Engineer: The target is the bacterial iron-sulfur cluster assembly protein CyaY: MDQHEFMQLADQCLARAAAWLEQLDPDEVDYLTGDGVLTMEFGDGSRFVLSRQSATSQIWLAASAAGLHYTYDAASRQWLDDKHGDQLFSRLNKLVADKLGHPVAQ

The starting binder is a nanobody: QVQLVESGGGLVQVGGSLRLSCVVSGSISGLDFVGWYRQAPGKRREMVADILGEDVILYAGSVKGRFTISRDNAKKTSYLQMNNVKPEDTGVYYCRLLWDDEYWGQGTQVTVSS

Predicted starting complex, target first:
């Protein structure tokens, strides 16, 4: 995957995450975006950070006790975790729901 | 087994400088998500600085411009350079690594005296 293709797909991924977070209650989770980084902030002051990493062509997620690396799989059109093979948005939804203590919209 | 060992703490005068080190051992491939946290007596542990990506570094507002986090992946070591220290910087400083789980060191005491 060349760098321009990675940057385009990664920015689309971050935009998708932002659009999803916009549907949630901002009093429970708010977010900021900028320069390839999406930061989620929760009521207790804790943060999850989702960022593109051009050197490795990955999306990185730091959330709760997890540090996760995602690579784009062209066949499935999904960002997949390199250790467990889980999809990014499924994991992120679960991590946010667990943090808030209730299910959240997909 | 992943282990984190902090060092470099001690007594430092207000306005002075101190450099903390965190050496990580065990089966890890790098320090992709490494940070420094601190805890003052009677307070909760708070983030001081966190490396969360190639160019993604977060600092607590109270230390921004005075503290610098860095890492040397070859040595599996993270550093916290503390400049222009204040009495409020007194506390136990902990290194934290996110890998397959969350790992913490046992901490190193920093005491800022006037």
């Amino acid at each position: 995957m060349d760098q321009h293709e990675f940057m385009q797909l990664a920015d689309q991924c971050l935009a998708r995450a932002a659009a999803w977070l916009e549907q949630l209650d901002p009093d429970e989770v708010d977010y900021l975006t900028g320069d390839g980084v999406l930061t989620m902030e929760f009521g207790d002051g804790s943060r999850f950070v989702l960022s593109r990493q051009s050197a490795t062509s990955q999306i990185w997620l730091a959330a709760s006790a997890a540090g996760l690396h995602y690579t784009y799989d062209a066949a499935s059109r999904q960002w997949l975790d390199d250790k467990h093979g889980d999809q990014l948005f499924s994991r992120l939804n679960k991590l946010v729901a667990d943090k808030l203590g209730h299910p959240v919209a997909q | 087994q992943v282990q984190l060992v902090e060092s470099g703490g001690g007594l430092v005068q207000v306005g002075g400088s101190l450099r903390l080190s965190c050496v990580v051992s065990g089966s890890i491939s790098g320090l992709d998500f490494v940070g420094w946290y601190r805890q003052a007596p009677g307070k909760r542990r708070e983030m001081v600085a966190d490396i969360l990506g190639e160019d993604v570094i977060l600092y607590a507002g109270s230390v921004k411009g005075r503290f610098t986090i860095s890492r040397d992946n070859a040595k599996k070591t993270s550093y916290l350079q503390m400049n222009n220290v204040k009495p409020e910087d007194t506390g136990v400083y902990y290194c934290r690594l996110l890998w397959d789980d969350e790992y913490w060191g046992q901490g190193t005491q920093v005491t800022v005296s006037s």

Numbering each chain sequentially, how does it sit?

Analyst: It lies against the target's strands and an adjoining loop. In CDR1, binder D32 and F33 meet the patch around target W60 and H69. In CDR2, L52 rests on target V49, V56 on V37, and E54 makes a backbone hydrogen bond to Q53. In CDR3, L98 covers target A65 and A66, and E102 touches A65. All structures and binding outcomes here are predictions from modeled complexes, not measurements.

Engineer: Binder L52 rests on target V49. Is L52->I predicted to outperform the starting design?

Analyst: No, it underperforms, and has no reliable pose. Isoleucine is just as hydrophobic but branches nearer the backbone, so shape probably matters here.

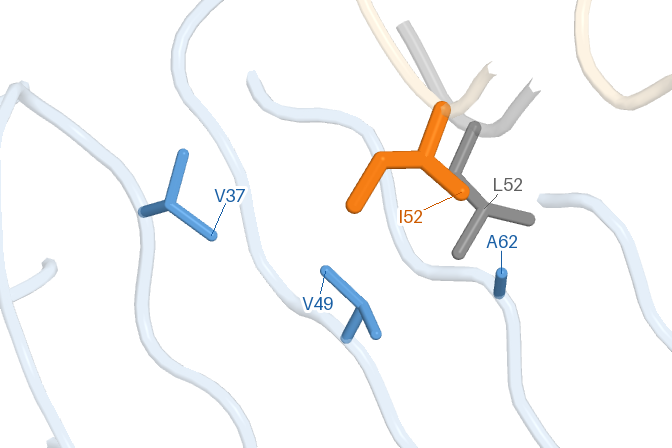
L52->I beside target V37, V49 and A62, with the old side chain gray, the new one orange and target residues blue. Throughout, dashed lines are the polar contacts of just the one model drawn; the text counts only contacts that most of the models share.

Engineer: Binder F33 packs against target W60, L61, A62, G67 and H69. Might F33->L be expected to bind more poorly?

Analyst: Yes, much poorer binding is expected, with no convincing pose. Leucine probably cannot cover that patch as a flat ring does.

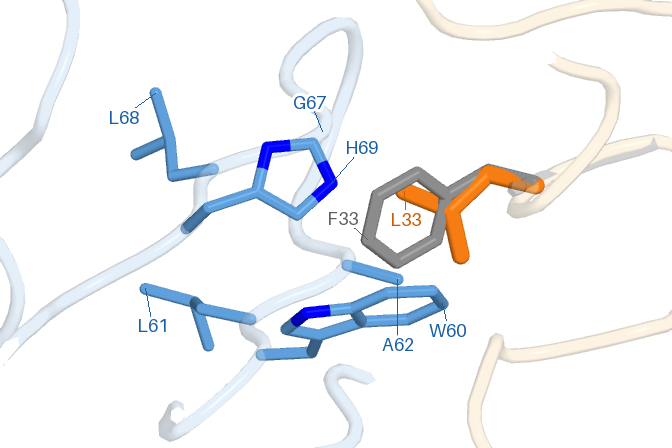
F33->L laid onto the earlier pose, near target W60, A62 and H69.

Engineer: Binder D32 touches target W60 and hydrogen-bonds to H69. How does D32->E look?

Analyst: Very poor; predicted binding deteriorates sharply and the placement is uncertain. The charge is unchanged, so the extra carbon may carry the carboxylate past H69.

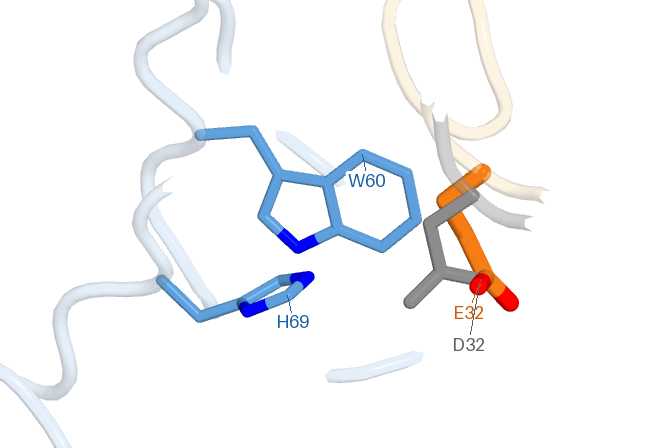
D32->E laid onto the earlier pose, by target W60 and H69.

Engineer: Binder L58, in CDR2, only grazes target R47 and V49. Would L58->Y be an upgrade?

Analyst: No, more of a predicted wash. Tyrosine packs against both and hydrogen-bonds to target T39, while binder E54 gains packing on target Q53. The cost of stripping water from the hydroxyl may offset those gains. We keep the starting design.

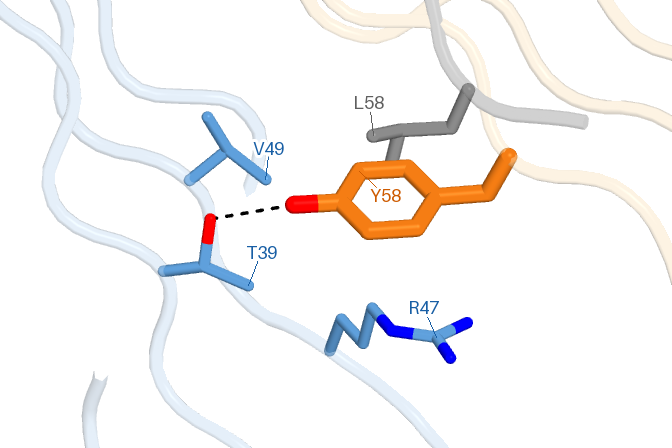
L58->Y with target T39, R47 and V49.

Engineer: Back on the target's W60 patch, explain whether F33->V gains or loses affinity.

Analyst: It loses a great deal of predicted affinity and finds no dependable pose. Valine is shorter than leucine and likely leaves still more of the patch bare.

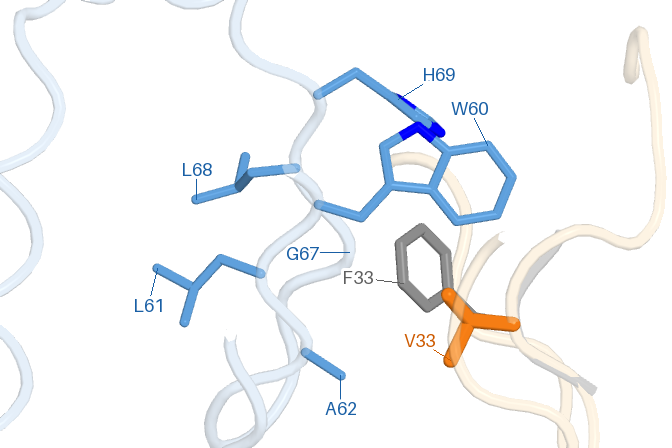
F33->V laid onto the earlier pose, near target W60, A62 and H69.

Engineer: Does L52->K, replacing the leucine on target V49, outperform the starting design?

Analyst: No, it is predicted to underperform badly, without a settled pose. Lysine would put a positive charge on a nonpolar spot near target R47, which is probably costly.

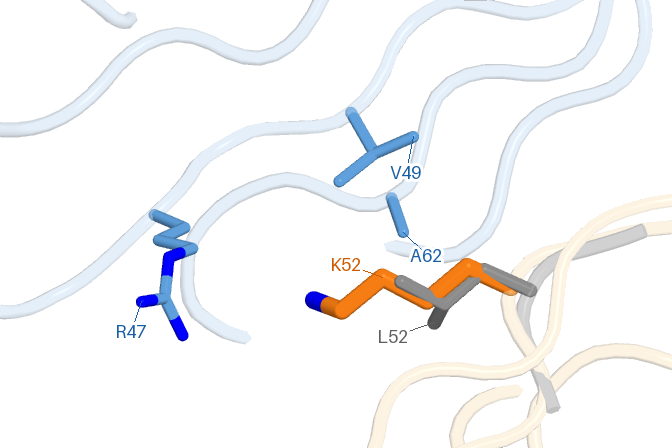
L52->K laid onto the earlier pose, with target R47, V49 and A62.

Engineer: F33->Y adds a hydroxyl to the ring against target W60 and H69. Might it bind more poorly?

Analyst: Yes, far poorer binding is expected, and no trustworthy pose emerges. The original arrangement may have no room for the hydroxyl.

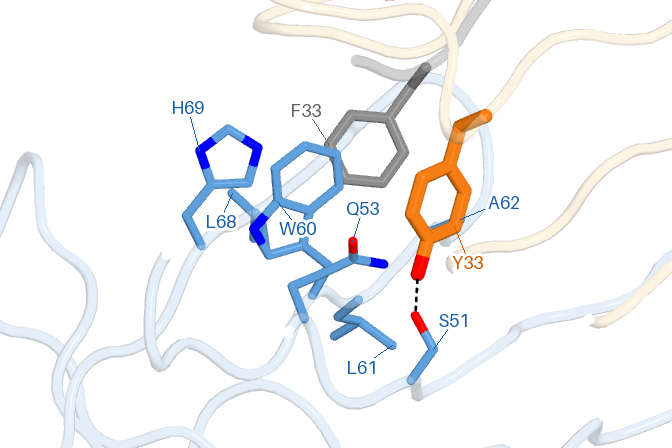
F33->Y among target S51, W60, A62 and H69.

Engineer: Binder L58 brushes target R47 and V49, and D101 in CDR3 brushes A65. How does L58->F/D101->T look?

Analyst: Promising: predicted binding improves, and this becomes the working design. F58 packs against R47 and V49, while T101 still hardly reaches A65. Binder W99 now meets target K83, E102 gains a backbone-to-backbone hydrogen bond with A65, and E54 loses its bond to Q53. A ring plausibly suits the valine and the arginine's flat end, but this pair alone cannot apportion the credit.

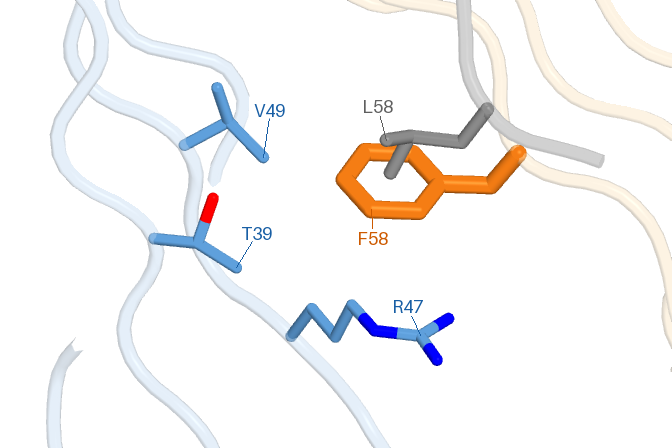
L58->F with target T39, R47 and V49.

Engineer: Binder F33 covers the target's W60 patch, and G53 in CDR2 lightly touches target S51 and W60. Would F33->P/G53->Q be an upgrade?

Analyst: No, a large predicted downgrade, with no credible pose. Proline removes the aromatic ring and constrains the backbone, while glutamine adds bulk where there was none. Either could be responsible.

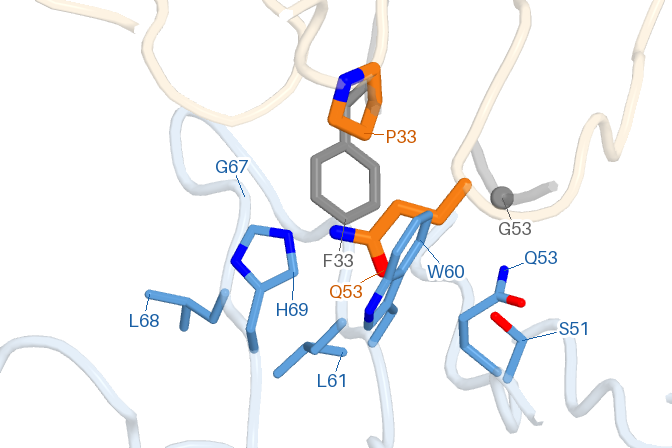
F33->P/G53->Q laid onto the earlier pose, near target S51, W60 and H69.

Engineer: Binder E102 packs against target A65 and bonds to its backbone. Explain whether E102->Y gains or loses affinity.

Analyst: Predicted affinity falls steeply, and the pose is unresolved. Tyrosine could in principle keep a backbone bond, so perhaps its bulk disturbs how CDR3 lies.

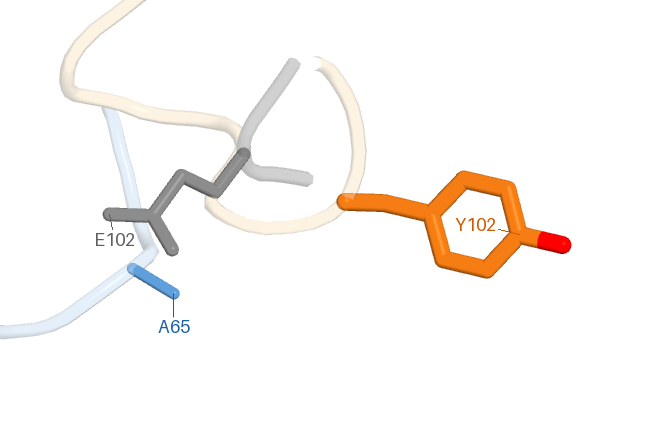
E102->Y laid onto the earlier pose, beside target A65.

Engineer: Binder F58 lies on target R47 and V49, and L98 on A65 and A66. Does F58->W/L98->V outperform the working design?

Analyst: No, it is predicted to underperform greatly, and the binder shifts. W58 meets target L32, E41 and R47, and V98 meets A62. Binder F33 gains target V49 and S51, and D50 forms a salt bridge with R47, but binder D32 loses its bond to H69, F33 leaves G67 and L52 leaves A62. The larger ring, the shorter CDR3 side chain or both may dislodge the binder.

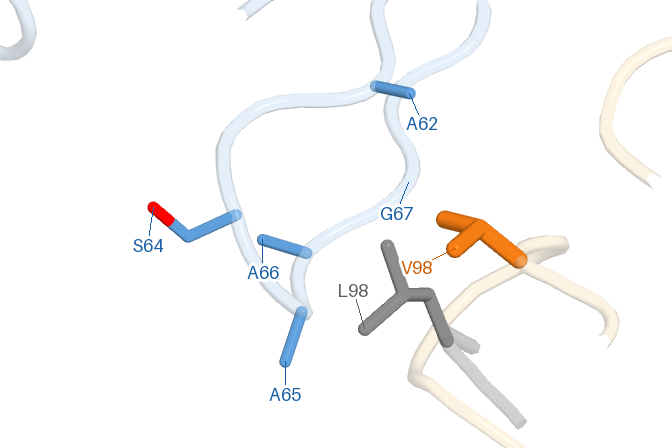
L98->V with target A62, A65 and A66.

Engineer: Binder W99, in CDR3, leans on target K83. Might W99->G bind more poorly?

Analyst: No; it should bind better, and becomes the working design. G99 makes a backbone-to-backbone hydrogen bond with target G67. Losing the bulky ring probably lets the loop approach that strand, which seems worth more than the lysine contact.

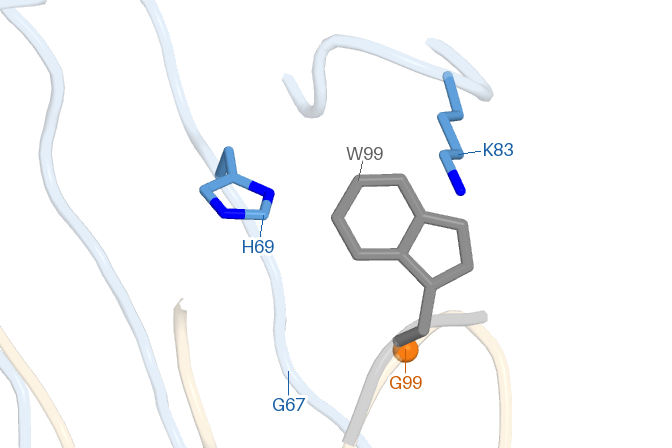
W99->G with target G67, H69 and K83.

Engineer: How does F58->L look, restoring leucine where the ring meets target R47 and V49?

Analyst: Very poor; predicted binding drops heavily, with no secure pose. This isolates F58 as important to the working design, probably because leucine covers those residues less well. The contacts don't explain why the starting design tolerates leucine.

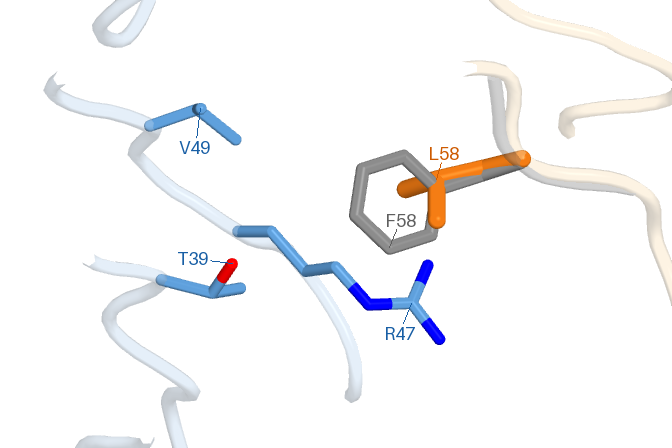
F58->L laid onto the earlier pose, with target T39, R47 and V49.

Engineer: Suppose someone swaps in F33->S at the target's W60 patch. Would that be an upgrade?

Analyst: No, a severe predicted downgrade, lacking a clear pose. Small, polar serine presumably replaces little of the ring's packing.

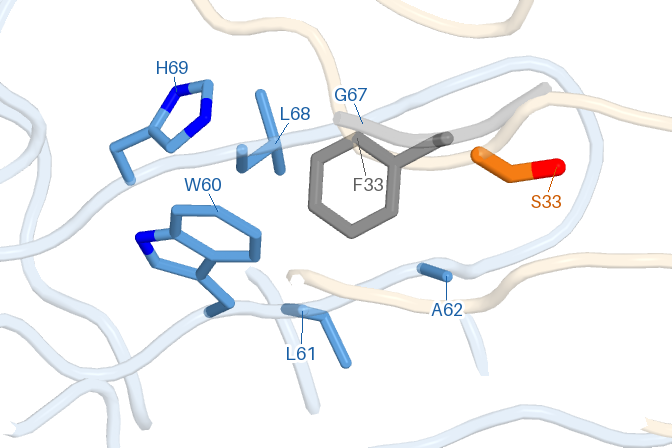
F33->S laid onto the earlier pose, near target W60, A62 and H69.

Engineer: Binder F33 covers that patch and G99 bonds to target G67. Explain whether F33->Y/G99->F gains or loses affinity.

Analyst: It loses much predicted affinity and the pose moves. Y33 packs against target V49, S51, W60 and A62, hydrogen-bonding to S51 and the W60 backbone. F99 takes up W60 and H69, with a backbone bond to H69. Binder D32 and E54 find new polar partners, but D32 loses its bond to target H69, L52 leaves A62 and F58 leaves R47. The new contacts apparently cannot repay those losses, and either change could contribute.

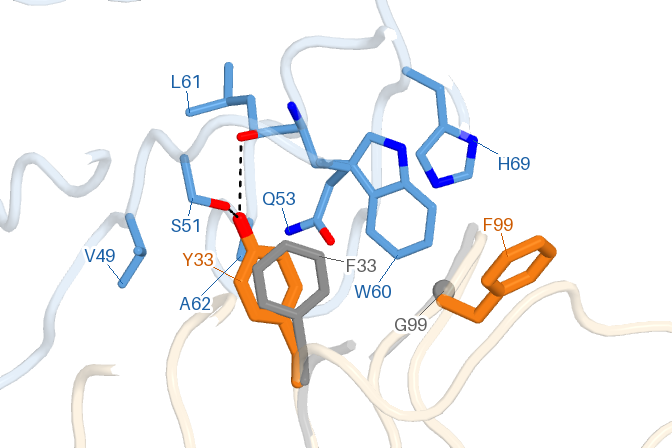
F33->Y/G99->F with the old binder laid onto the new pose, near target S51, W60 and H69.

Engineer: Binder E102 still holds target A65. With G99 now present, does E102->Y outperform the working design?

Analyst: No, it again underperforms by a wide predicted margin, with no reliable placement. Removing the nearby tryptophan doesn't appear to make tyrosine acceptable.

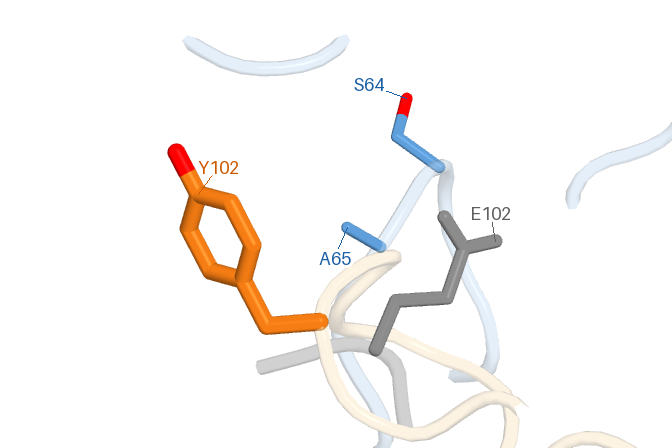
E102->Y laid onto the earlier pose, beside target S64 and A65.

Engineer: Might F33->N, replacing the ring on target W60 and H69, bind more poorly?

Analyst: Yes, much poorer binding is expected, and the pose is uncertain. An amide is flat, but probably too small and polar for this patch.

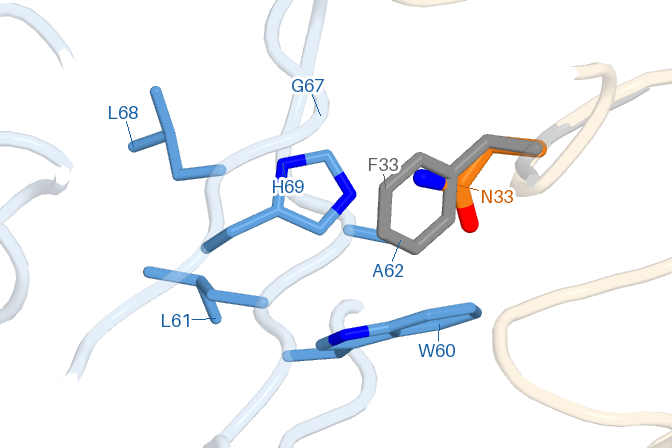
F33->N laid onto the earlier pose, near target W60, A62 and H69.

Engineer: Binder L52 now spans target V49 and A62. How does L52->S look?

Analyst: Very poor; predicted binding deteriorates greatly and the binder shifts. Serine keeps V49 but not A62, suggesting that leucine's nonpolar reach helps seat CDR2.

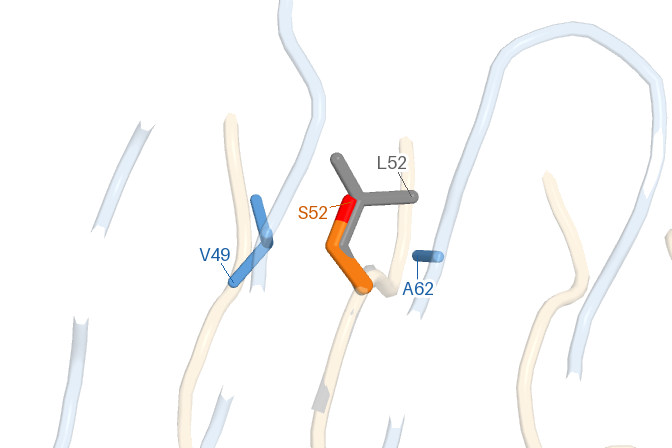
L52->S with target V49 and A62.

Engineer: Binder D55, in CDR2, has no consistent target contact. Would D55->N be an upgrade?

Analyst: Yes, a predicted upgrade, and it is carried forward. N55 has no consistent contact either, so contacts don't explain the gain. Shedding a negative charge might help against an acidic target.

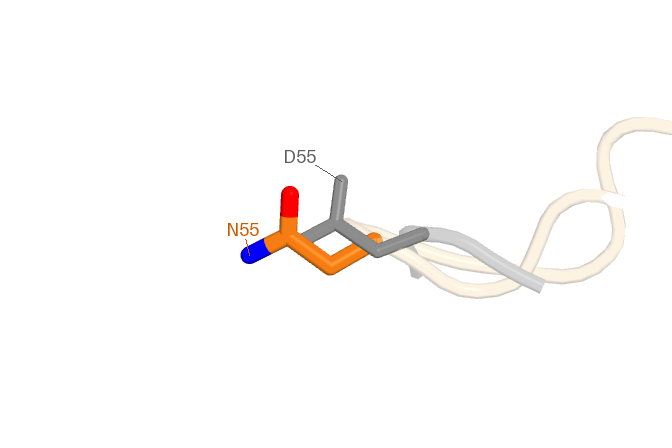
D55->N, with no target residue close enough to be drawn.

Engineer: Which design comes out best overall?

Analyst: The one carrying D55->N/L58->F/W99->G/D101->T: QVQLVESGGGLVQVGGSLRLSCVVSGSISGLDFVGWYRQAPGKRREMVADILGENVIFYAGSVKGRFTISRDNAKKTSYLQMNNVKPEDTGVYYCRLLGDTEYWGQGTQVTVSS

It is predicted to bind far better than the start, with a confidently modeled interface. That model also shows binder D100 in a salt bridge with target K83, and E54 again bonded to Q53.

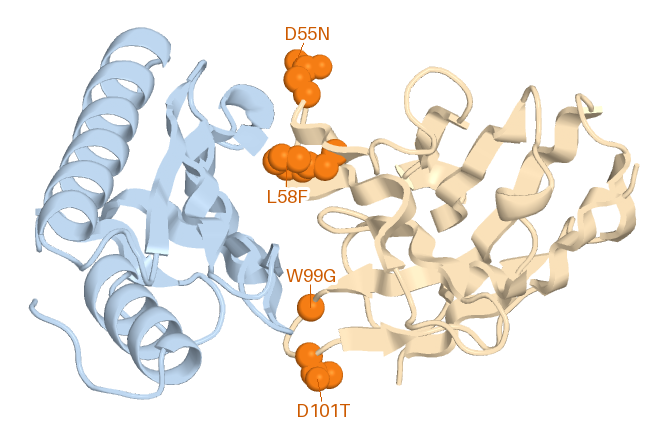
The whole final complex, target pale blue and binder pale orange, with side chains that differ from the start as orange spheres.

Engineer: What does this target want from a binder?

Analyst: The predictions favor closely fitted nonpolar side chains on its strands: binder F33 on the W60 to H69 patch, L52 across V49 and A62, and F58 on R47 and V49. Short, acidic D32 suits target H69. In CDR3 they favor glycine at 99 for backbone pairing with target G67, with L98 and E102 retained at A65. Asparagine is preferred to aspartate at 55, while T101's own contribution is unknown.

They argue against replacing F33 or L52 even with close relatives, lengthening D32, returning to leucine at 58, or placing large rings at 99 or 102. Extra contacts are no guarantee of better predicted binding, especially when the binder shifts off these anchors.